# Reshaping a minibinder for a KTSC domain-containing protein

The target is a KTSC domain-containing protein from Pseudomonadota.

Target sequence: MTRLAFILALLFAAPWEEAETVDVKDRGLVDLAPFTCQDVTRSSVISRVCYDSESQRMLVQRHASYEQYCDVPKNAIGALLNAPSMGQYFNANIKAADHDGNRLYDCPST

Starting minibinder, 67 residues: MTPRERYKRILDQIDRAIADDPALKAAFAEAAKALTGEGPPKSDRQLRRYTHSMKWAAEQHGLELEQ

This is the structural model for those sequences.
Amino acid sequence: MTRLAFILALLFAAPWEEAETVDVKDRGLVDLAPFTCQDVTRSSVISRVCYDSESQRMLVQRHASYEQYCDVPKNAIGALLNAPSMGQYFNANIKAADHDGNRLYDCPST
Amino acid sequence: MTPRERYKRILDQIDRAIADDPALKAAFAEAAKALTGEGPPKSDRQLRRYTHSMKWAAEQHGLELEQ
């Protein structure tokens, strides 16, 4: 009477960490793994700032929505985070359009 | 007016306004560092970025600039 069954299971220990994925306006789902994110509590407008220095992409969470900005210099992140009013700095220097109405840091389509 | 002409006009006004104030010179050097990502502005888009943000920084220090 033998009931030994050897099940040799190769467990895929996927080396995954809990990757946070967010829905970015006009982009779709974006994996936050390459981003360094900082939660913001001193602004009534901005809840979170994420930056990827390799791609120079910035994500800003406003309320429940993420927005993207491209070709953002790394030092602008520090300037934003340390500004007396983060909302005023963001609106004037990152989200802004220039004198001719061209957005300063819009990401390319597609 | 071209983006380079506007850039020059704004920076010339700032340079004159801060010429005798070492603290303001340091503040504007820091503001300029925040704008660097590719070195000095060369393209029209880069010139517009620098002009816009340097004008805003000047206004934060109470300087009145002309376009």
């Amino acid at each position: 009477m033998t009931r030994l069954a050897f099940i040799l299971a190769l467990l895929f220990a996927a080396p995954w960490e809990e990757a946070e994925t967010v829905d970015v306006k006009d982009r779709g789902l974006v994996d936050l793994a390459p981003f360094t994110c900082q939660d913001v509590t001193r602004s009534s407008v901005i809840s979170r700032v994420c930056y990827d220095s390799e791609s120079q992409r910035m994500l800003v969470q406003r309320h429940a929505s993420y927005e993207q900005y491209c070709d953002v210099p790394k030092n602008a992140i520090g300037a934003l985070l340390n500004a007396p009013s983060m909302g005023q700095y963001f609106n004037a220097n990152i989200k802004a359009a220039d004198h001719d109405g061209n957005r300063l840091y819009d990401c390319p389509s597609t | 007016m071209t983006p380079r002409e506007r850039y020059k006009r704004i920076l010339d006004q700032i340079d004159r306004a801060i010429a005798d104030d070492p603290a303001l010179k340091a503040a504007f050097a820091e503001a300029a560092k925040a704008l660097t990502g590719e070195g000095p502005p060369k393209s029209d888009r880069q010139l517009r970025r620098y002009t816009h943000s340097m004008k805003w920084a000047a206004e934060q220090h109470g300087l009145e600039l002309e376009q």

Every structure and every binding outcome below was computed, not measured, so each effect should be read as a prediction.

## Arg45 to His and Arg49 to Tyr

The first design changed two binder residues, Arg45 to His and Arg49 to Tyr. Under this double variant, interaction with the target was predicted to be disfavoured, by a clear margin, and the baseline stayed as it was. Both positions are on the binder's third helix. Arg45 had hydrogen-bonded to the backbone of target Leu104 and Asp106, while Arg49 had hydrogen-bonded to the backbone of Leu104 and packed against Leu104 and Tyr105. The model could not place the new side chains reliably. Two long, charged side chains gave way to rings, which may suit this polar stretch less well, but the pair can't be separated.

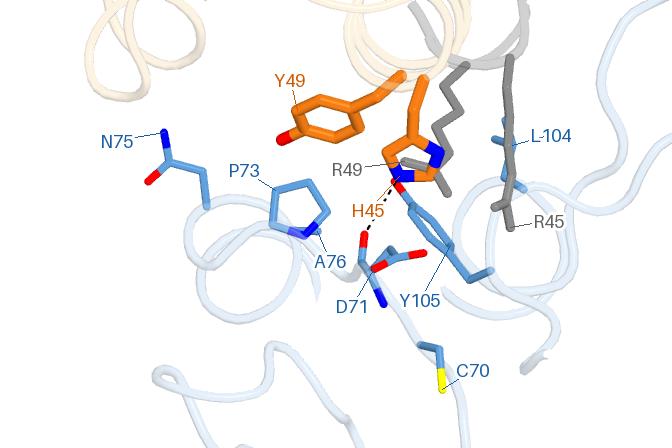
Arg45 to His and Arg49 to Tyr, with the old side chains in gray, the new ones in orange and target residues Asp71, Leu104 and Tyr105 among those in blue. Only one of the repeated predictions is pictured each time, with dashes for its possible hydrogen bonds; the text goes by what most predictions agree on, which may be fewer bonds.

## Leu35 to Ile

The next design made one substitution, Leu35 to Ile. The predicted outcome for binding was essentially no change, so the baseline was kept. Leu35 is on helix 2, where it only grazed target Pro73. Ile35 touched Pro73 and Tyr105 just as lightly, and the binder's Gln67 lost its packing on His99. Swapping one nonpolar side chain for another of equal size probably left little to separate the two.

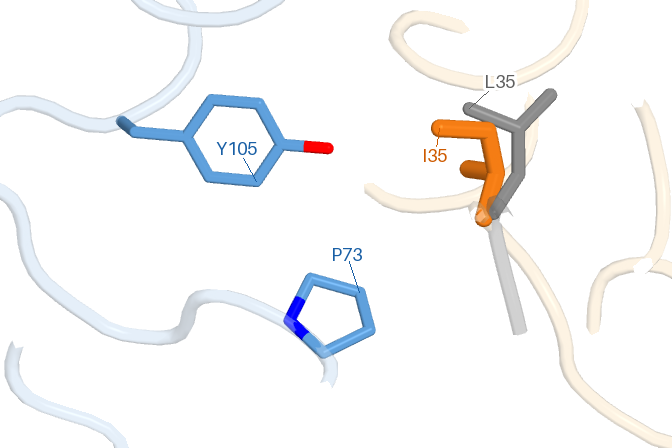
Leu35 to Ile, near target residues Pro73 and Tyr105.

## Ala34 to Glu

Here Ala34 became Glu. In silico, this should lower affinity for the target, and by a large amount, so the baseline did not move. Ala34, on helix 2, sat lightly against target Pro73, Asn75, Ala76, Ala79 and Tyr89. With Glu there, the modelled complex was no longer trustworthy. The likely reason is size and charge: a small methyl group fits among these close neighbours, whereas a longer, charged side chain would crowd them.

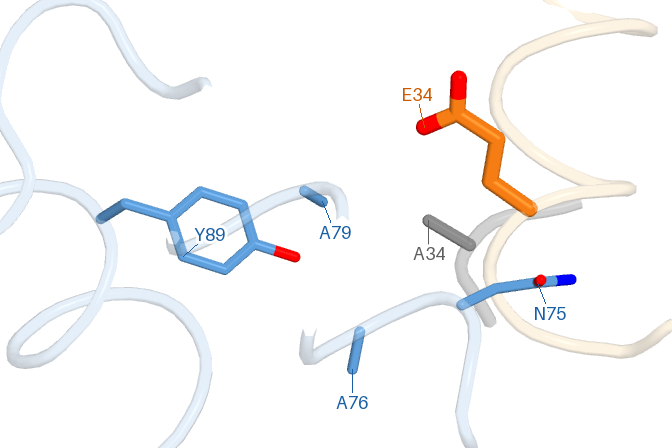
Ala34 to Glu, beside target residues Asn75, Ala76, Ala79 and Tyr89.

## Arg45 to Phe

This design returned to position 45 alone, changing Arg45 to Phe. Under the variant, interaction with the target was predicted to be strongly disfavoured, and the baseline was retained. Arg45 had used its side chain to hydrogen-bond to the backbone of target Leu104 and Asp106. No dependable placement emerged for Phe45. A bulky, nonpolar ring is probably a poor match for such polar surroundings.

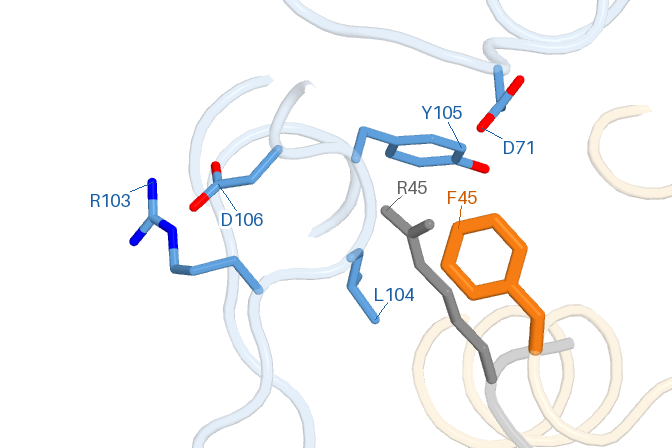
Arg45 to Phe, near target residues Asp71, Arg103, Leu104, Tyr105 and Asp106.

## Arg49 to Glu

Arg49 was then changed to Glu. The predicted outcome for binding was a steep decline, leaving the baseline in place. Arg49 had combined a hydrogen bond to the Leu104 backbone with packing on Leu104 and Tyr105, and the model gave no reliable replacement for either. The substitution reversed the side chain's charge close to the target's acidic Asp71, so repulsion is a plausible cause.

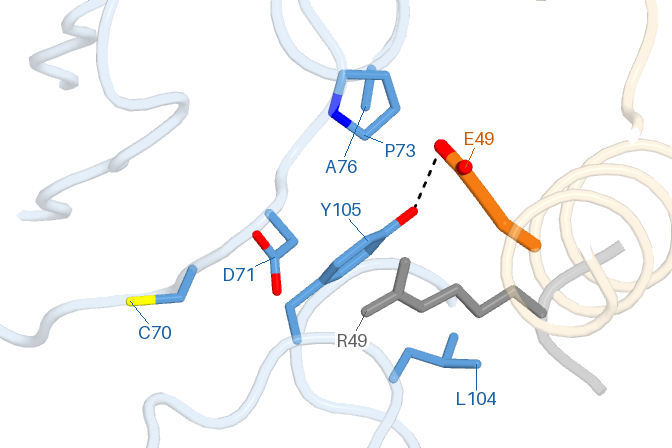
Arg49 to Glu, near target residues Asp71, Leu104 and Tyr105.

## Arg45 to Trp, Arg49 to Ala and Ser53 to Thr

Three helix 3 residues changed together: Arg45 to Trp, Arg49 to Ala and Ser53 to Thr. In silico, the combination should lower affinity for the target substantially, so it was not carried forward. Before the change, the two arginines held the Leu104 region and Ser53 hydrogen-bonded to target Asn93. Afterwards none of the three had a well-defined position. Removing both arginine charges may have hurt, though the design can't show how much each substitution contributed.

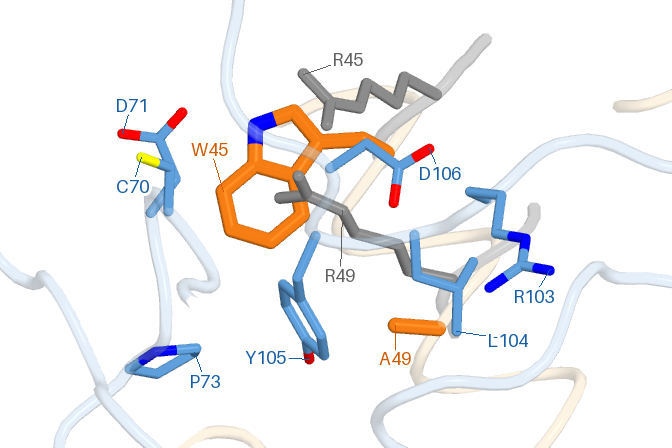
Arg45 to Trp and Arg49 to Ala, near target residues Asp71, Leu104, Tyr105 and Asp106.

## Ala32 to Met

The next substitution was Ala32 to Met. Under this variant, interaction with the target was predicted to be favoured, clearly though not dramatically, and the design became the new baseline. Position 32 is on helix 2 and had no steady contact with the target before or after. Elsewhere, Ala34 now packed on target Ala76 and Glu38 on Pro73, but Ser53 lost its hydrogen bond to Asn93, Trp56 its packing on Tyr89 and Gln67 its packing on His99. These mixed shifts don't explain the gain.

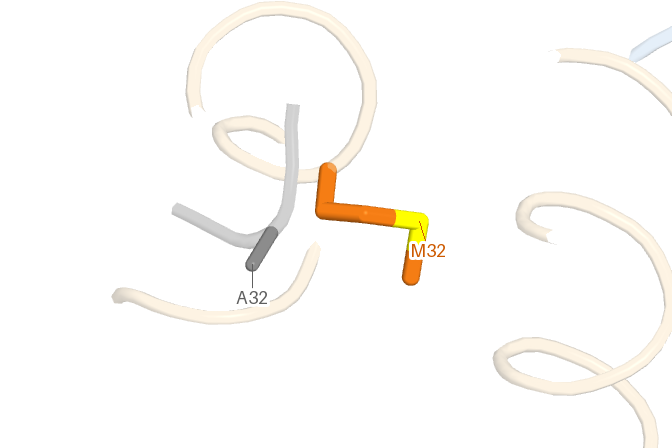
Ala32 to Met, at a position with no target residue close enough to be drawn.

## Arg48 to Glu, Arg49 to Lys and His52 to Asn

Building on Met32, this design changed Arg48 to Glu, Arg49 to Lys and His52 to Asn. The predicted outcome for binding was a severe decline, and the Met32 design remained the baseline. On helix 3, Arg48 had formed a salt bridge with target Asp98. Arg49 had hydrogen-bonded to the backbone of Asp71 and Leu104, and His52 to that of Ala92 while packing on Ala96 and Leu104. None of the replacements could be positioned with confidence. Glu48 would put a negative charge opposite Asp98, a likely source of trouble, but the three effects remain entangled.

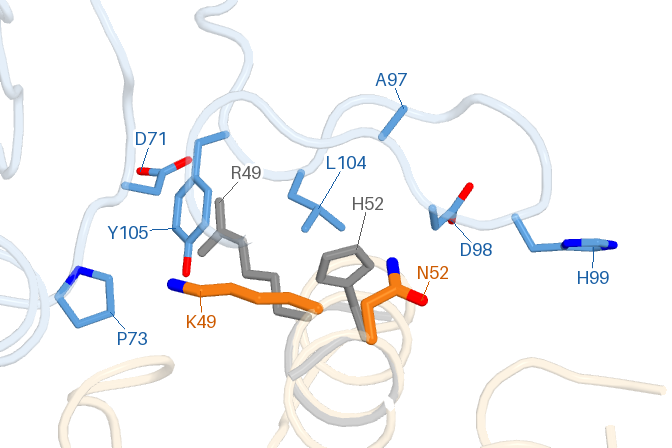
Arg49 to Lys and His52 to Asn, laid onto the earlier design's pose near target residues Asp71, Asp98, Leu104 and Tyr105.

## Glu38 to Leu, Arg45 to Tyr and Arg48 to Lys

Another triple followed: Glu38 to Leu, Arg45 to Tyr and Arg48 to Lys. In silico, it should lower affinity for the target by a wide margin, so the baseline held. Glu38, in a loop, had hydrogen-bonded to target Gln56 and packed on Pro73. Arg45 had paired with Asp71, besides bonding to the backbone of Leu104 and Asp106, and Arg48 had paired with Asp98. The new contacts could not be modelled reliably. Lys48 kept its positive charge, so charge loss there isn't the explanation; the other two substitutions did remove charged groups.

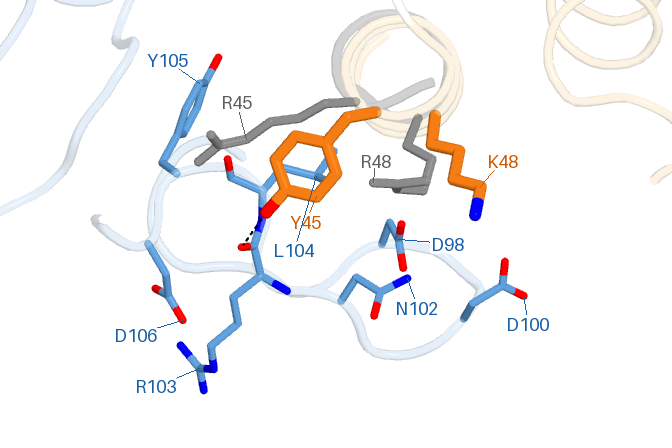
Arg45 to Tyr and Arg48 to Lys, near target residues Asp98, Leu104, Tyr105 and Asp106.

## Ala29 to Asp, Leu35 to Phe and Lys55 to Thr

This design combined Ala29 to Asp, Leu35 to Phe and Lys55 to Thr. Under the variant, interaction with the target was predicted to be favoured by a clear step, and all three substitutions joined the baseline. Positions 29 and 55 had no steady target contact either way. At position 35, a grazing touch became firm packing of Phe35 on Pro73, as might be expected of a larger nonpolar ring. Thr36 gained a backbone hydrogen bond to Asn75 and Arg48 packed on Asn102, while Lys33, Glu38 and His52 each lost a contact. Phe35 is the visible change at the interface, but it was never tested alone.

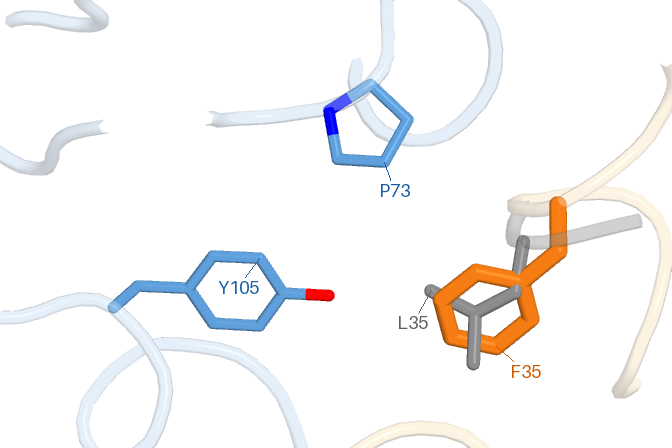
Leu35 to Phe, near target residues Pro73 and Tyr105.

## Arg6 to Gln and Arg48 to Gln

Two arginines were changed next, Arg6 to Gln and Arg48 to Gln. The predicted outcome for binding was a marked decline, and the baseline was unchanged. Arg6, on helix 1, had paired with target Asp100 and packed on His99, while Arg48 had paired with Asp98 and packed on Asn102. Gln6 made no steady contact and Gln48 only brushed Leu104. Glutamine is polar but uncharged, so losing two salt bridges is a reasonable explanation, with the shares unknown.

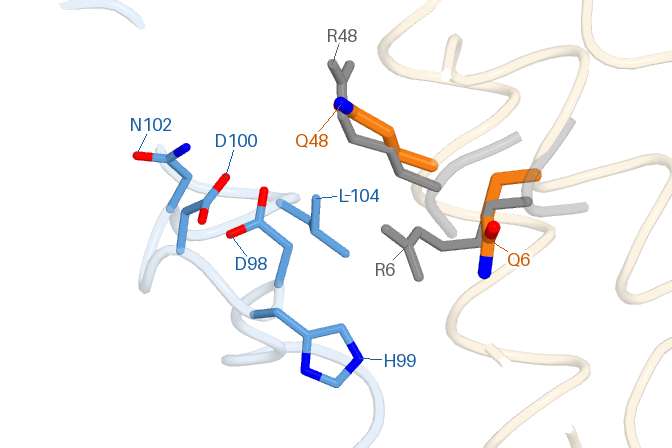
Arg6 to Gln and Arg48 to Gln, near target residues Asp98, His99, Asp100 and Asn102.

## Thr36 to Ile and Arg45 to Asn

Here the changes were Thr36 to Ile and Arg45 to Asn. In silico, the pair should raise affinity for the target, again by a clear margin, and both entered the baseline. Ile36 kept the loop's backbone hydrogen bond to Asn75, which doesn't depend on the side chain. Asn45 made no steady contact, giving up the salt bridge with Asp71 and the hydrogen bonds to the backbone of Leu104 and Asp106. Arg49, however, now formed a salt bridge with Asp71. That handover may have offset part of the loss, but the contacts don't account for a net gain.

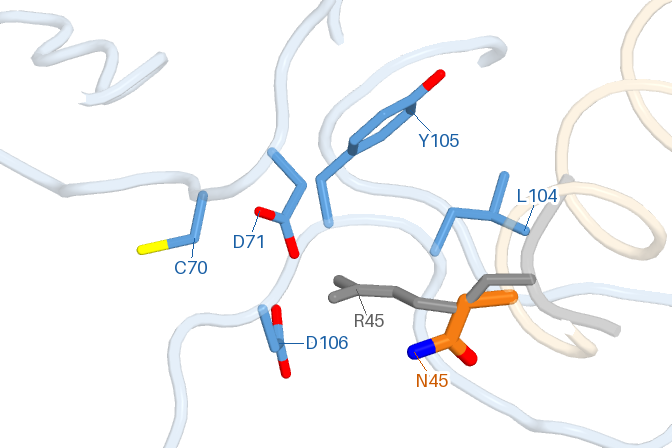
Arg45 to Asn, near target residues Asp71, Leu104, Tyr105 and Asp106.

## Phe35 to Arg

With Phe35 now in the baseline, this design changed it to Arg. Under the variant, interaction with the target was predicted to be strongly disfavoured, so Phe35 stayed. The packing on Pro73 shrank to a glancing touch on Pro73 and Tyr105. Ala34 also lost its packing on Ala76, and Arg48 its packing on Asn102. A charged side chain is probably a poor substitute for a nonpolar ring against proline.

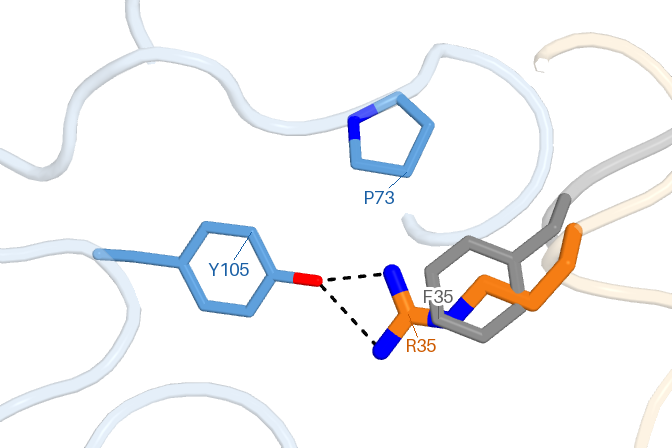
Phe35 to Arg, near target residues Pro73 and Tyr105.

## Arg6 to Tyr and Trp56 to Asp

Opposite ends of the binder changed together, Arg6 to Tyr and Trp56 to Asp. The predicted outcome for binding was a drastic decline, and neither was kept. Arg6 had paired with target Asp100, and Trp56, on helix 3, had packed on Ala92 and Asn93. The model settled on no convincing arrangement for the new residues. Asp56 is small and charged, so it could hardly replace the broad packing of Trp, but the loss of Arg6 may matter too.

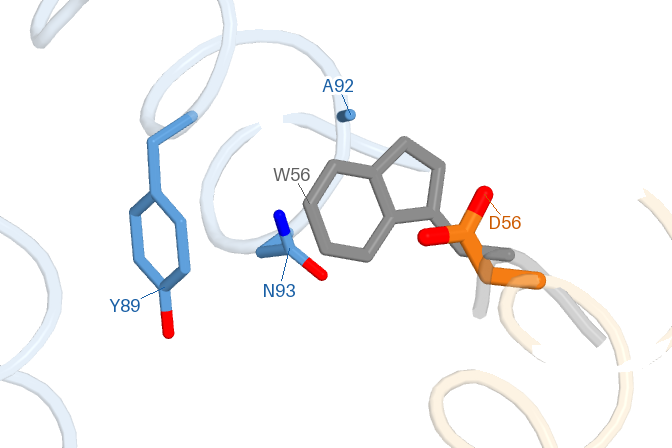
Trp56 to Asp, near target residues Tyr89, Ala92 and Asn93.

## Glu38 to Tyr and Arg49 to His

The next pair was Glu38 to Tyr and Arg49 to His. In silico, it should lower affinity for the target greatly, and the baseline stood. Glu38 had packed on Pro73. Arg49 had joined a salt bridge with Asp71 to a backbone hydrogen bond at Leu104 and packing on Leu104 and Tyr105. Neither newcomer could be placed securely. Histidine is shorter than arginine and often uncharged, which may weaken the link to Asp71, though Tyr38 could share the blame.

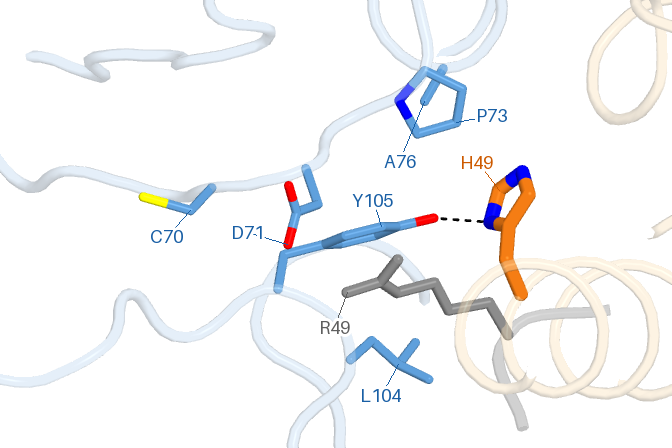
Arg49 to His, near target residues Asp71, Leu104 and Tyr105.

## Arg49 to Ser

Position 49 was then changed alone, Arg49 to Ser. Under this variant, interaction with the target was predicted to be disfavoured, plainly but not drastically, and Arg49 was retained. Ser49 still packed on Tyr105, but the salt bridge with Asp71 and the contacts with Leu104 were gone. Asn45 moved in to hydrogen-bond to Asp71, and Glu38 regained its bond to Gln56. Those gains seemingly did not make up for a short, uncharged side chain.

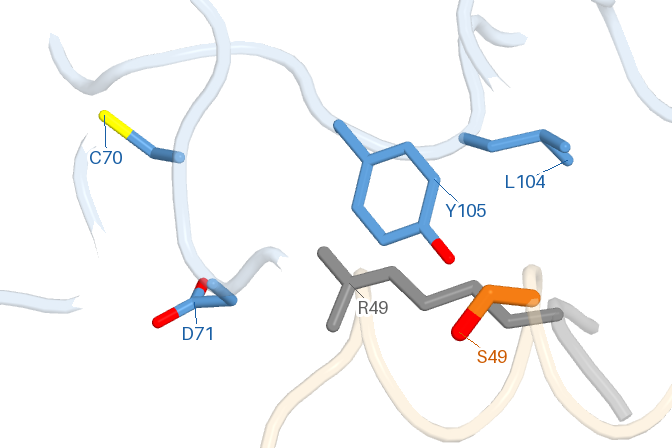
Arg49 to Ser, near target residues Asp71, Leu104 and Tyr105.

## Arg49 to Lys

A milder substitution came next, Arg49 to Lys. The predicted outcome for binding was a decline, again of moderate size, so the baseline persisted. Lys49 kept its packing on Leu104 and Tyr105 and hydrogen-bonded to the backbone of Asp71. It lost the salt bridge with Asp71 and the hydrogen bond to the Leu104 backbone. Positive charge alone therefore seems insufficient; arginine's larger charged group has more ways to hydrogen-bond.

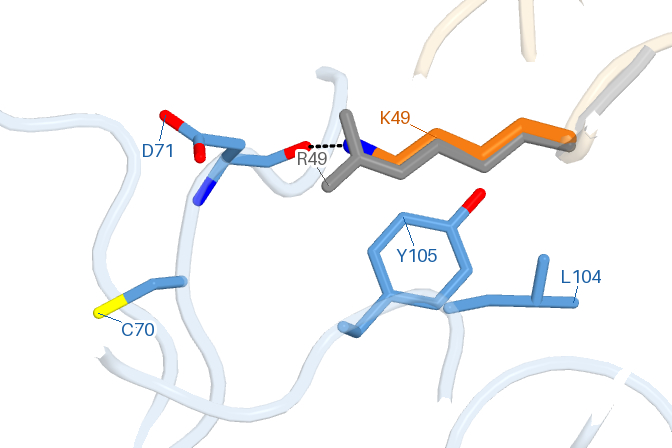
Arg49 to Lys, near target residues Asp71, Leu104 and Tyr105.

## Glu38 to Ser and Arg49 to Lys

The same lysine was then paired with a loop change, giving Glu38 to Ser and Arg49 to Lys. In silico, the two together should lower affinity for the target sharply, and neither was adopted. Lys49 made the same contacts as when tested alone, but Ser38 only skimmed Pro73, where Glu38 had packed. Arg6 also swapped its salt bridge with Asp100 for packing on His99. The predicted loss was larger than with Lys49 alone, hinting that the shorter side chain at 38 carries a cost.

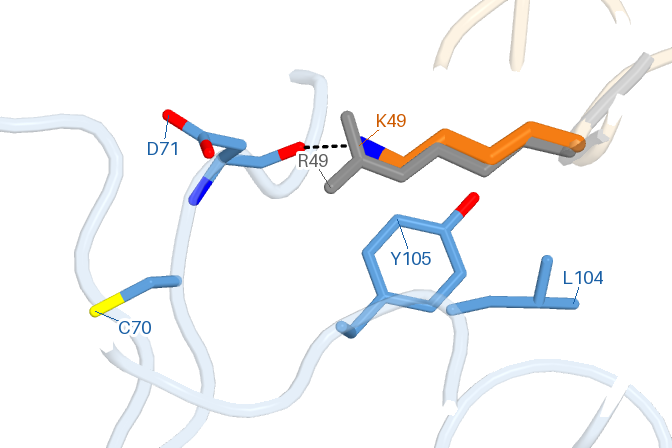
Arg49 to Lys in the design that also carries Glu38 to Ser, near target residues Asp71, Leu104 and Tyr105.

## Arg48 to Asn

This design changed Arg48 to Asn. Under the variant, interaction with the target was predicted to be heavily disfavoured, and Arg48 was kept. Asn48 still hydrogen-bonded to Asp98 and packed on it, but the salt bridge and the packing on Asn102 disappeared. Arg49 lost its salt bridge with Asp71 as well. A neutral side chain apparently could not stand in for a positive one beside Asp98.

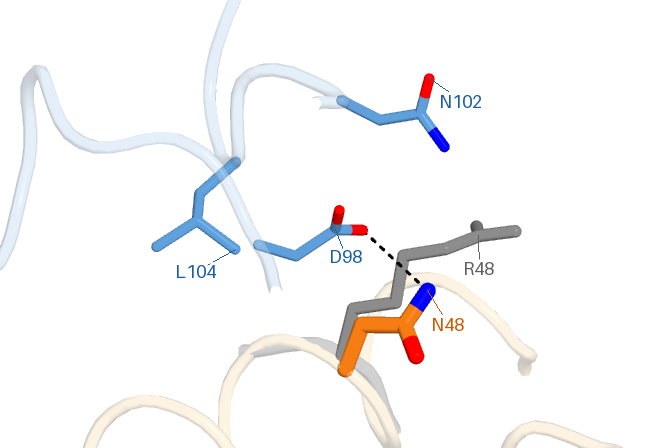
Arg48 to Asn, near target residues Asp98, Asn102 and Leu104.

## The best design

The best design overall was the one reached with Ile36 and Asn45. It carries Asp29, Met32, Phe35, Ile36, Asn45 and Thr55, and was predicted to bind far better than the starting minibinder.

Best design: MTPRERYKRILDQIDRAIADDPALKAAFDEAMKAFIGEGPPKSDNQLRRYTHSMTWAAEQHGLELEQ

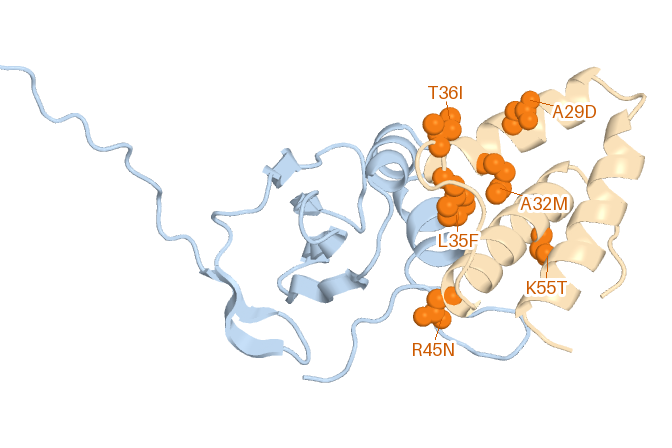
The whole final complex, with the target in pale blue, the binder in pale orange and the side chains that differ from the start as orange spheres.

## What this target wants from a binder

The predictions favor a positively charged third helix facing the target's acidic loops. Arg48 belongs opposite Asp98: losing its charge was costly when Asn was tested alone, and every combination that altered it also fared badly. Arg49 belongs near Asp71, Leu104 and Tyr105. Every replacement scored below it, with Ser and Lys milder than the charge-reversing Glu. Arg6, which reaches Asp100, looks worth keeping, though it was only ever changed alongside another residue.

Helix 2 calls for something different. Position 34 favors a small side chain, since Glu was predicted to be very damaging. Position 35 favors a nonpolar one against Pro73: Leu and Ile were equivalent, Phe arrived in an improved combination, and Arg undid much of the benefit. In the nearby loop, Glu38 appears useful, and position 36 can offer its backbone to Asn75 with either Thr or Ile.

At the far end of helix 3, Trp56 packs on Ala92 and Asn93, and His52 reaches Ala92 and Leu104. Both seem worth preserving, but neither was tested alone. Position 45 is a caution against counting contacts: aromatic replacements did poorly, Phe even by itself, yet Asn was part of an improved pair despite touching nothing steadily. Met32 also helped without a steady contact, for reasons the contacts don't reveal.

What to avoid, then, is negative charge beside Asp71 or Asp98, bulk or charge at position 34, and charge at position 35.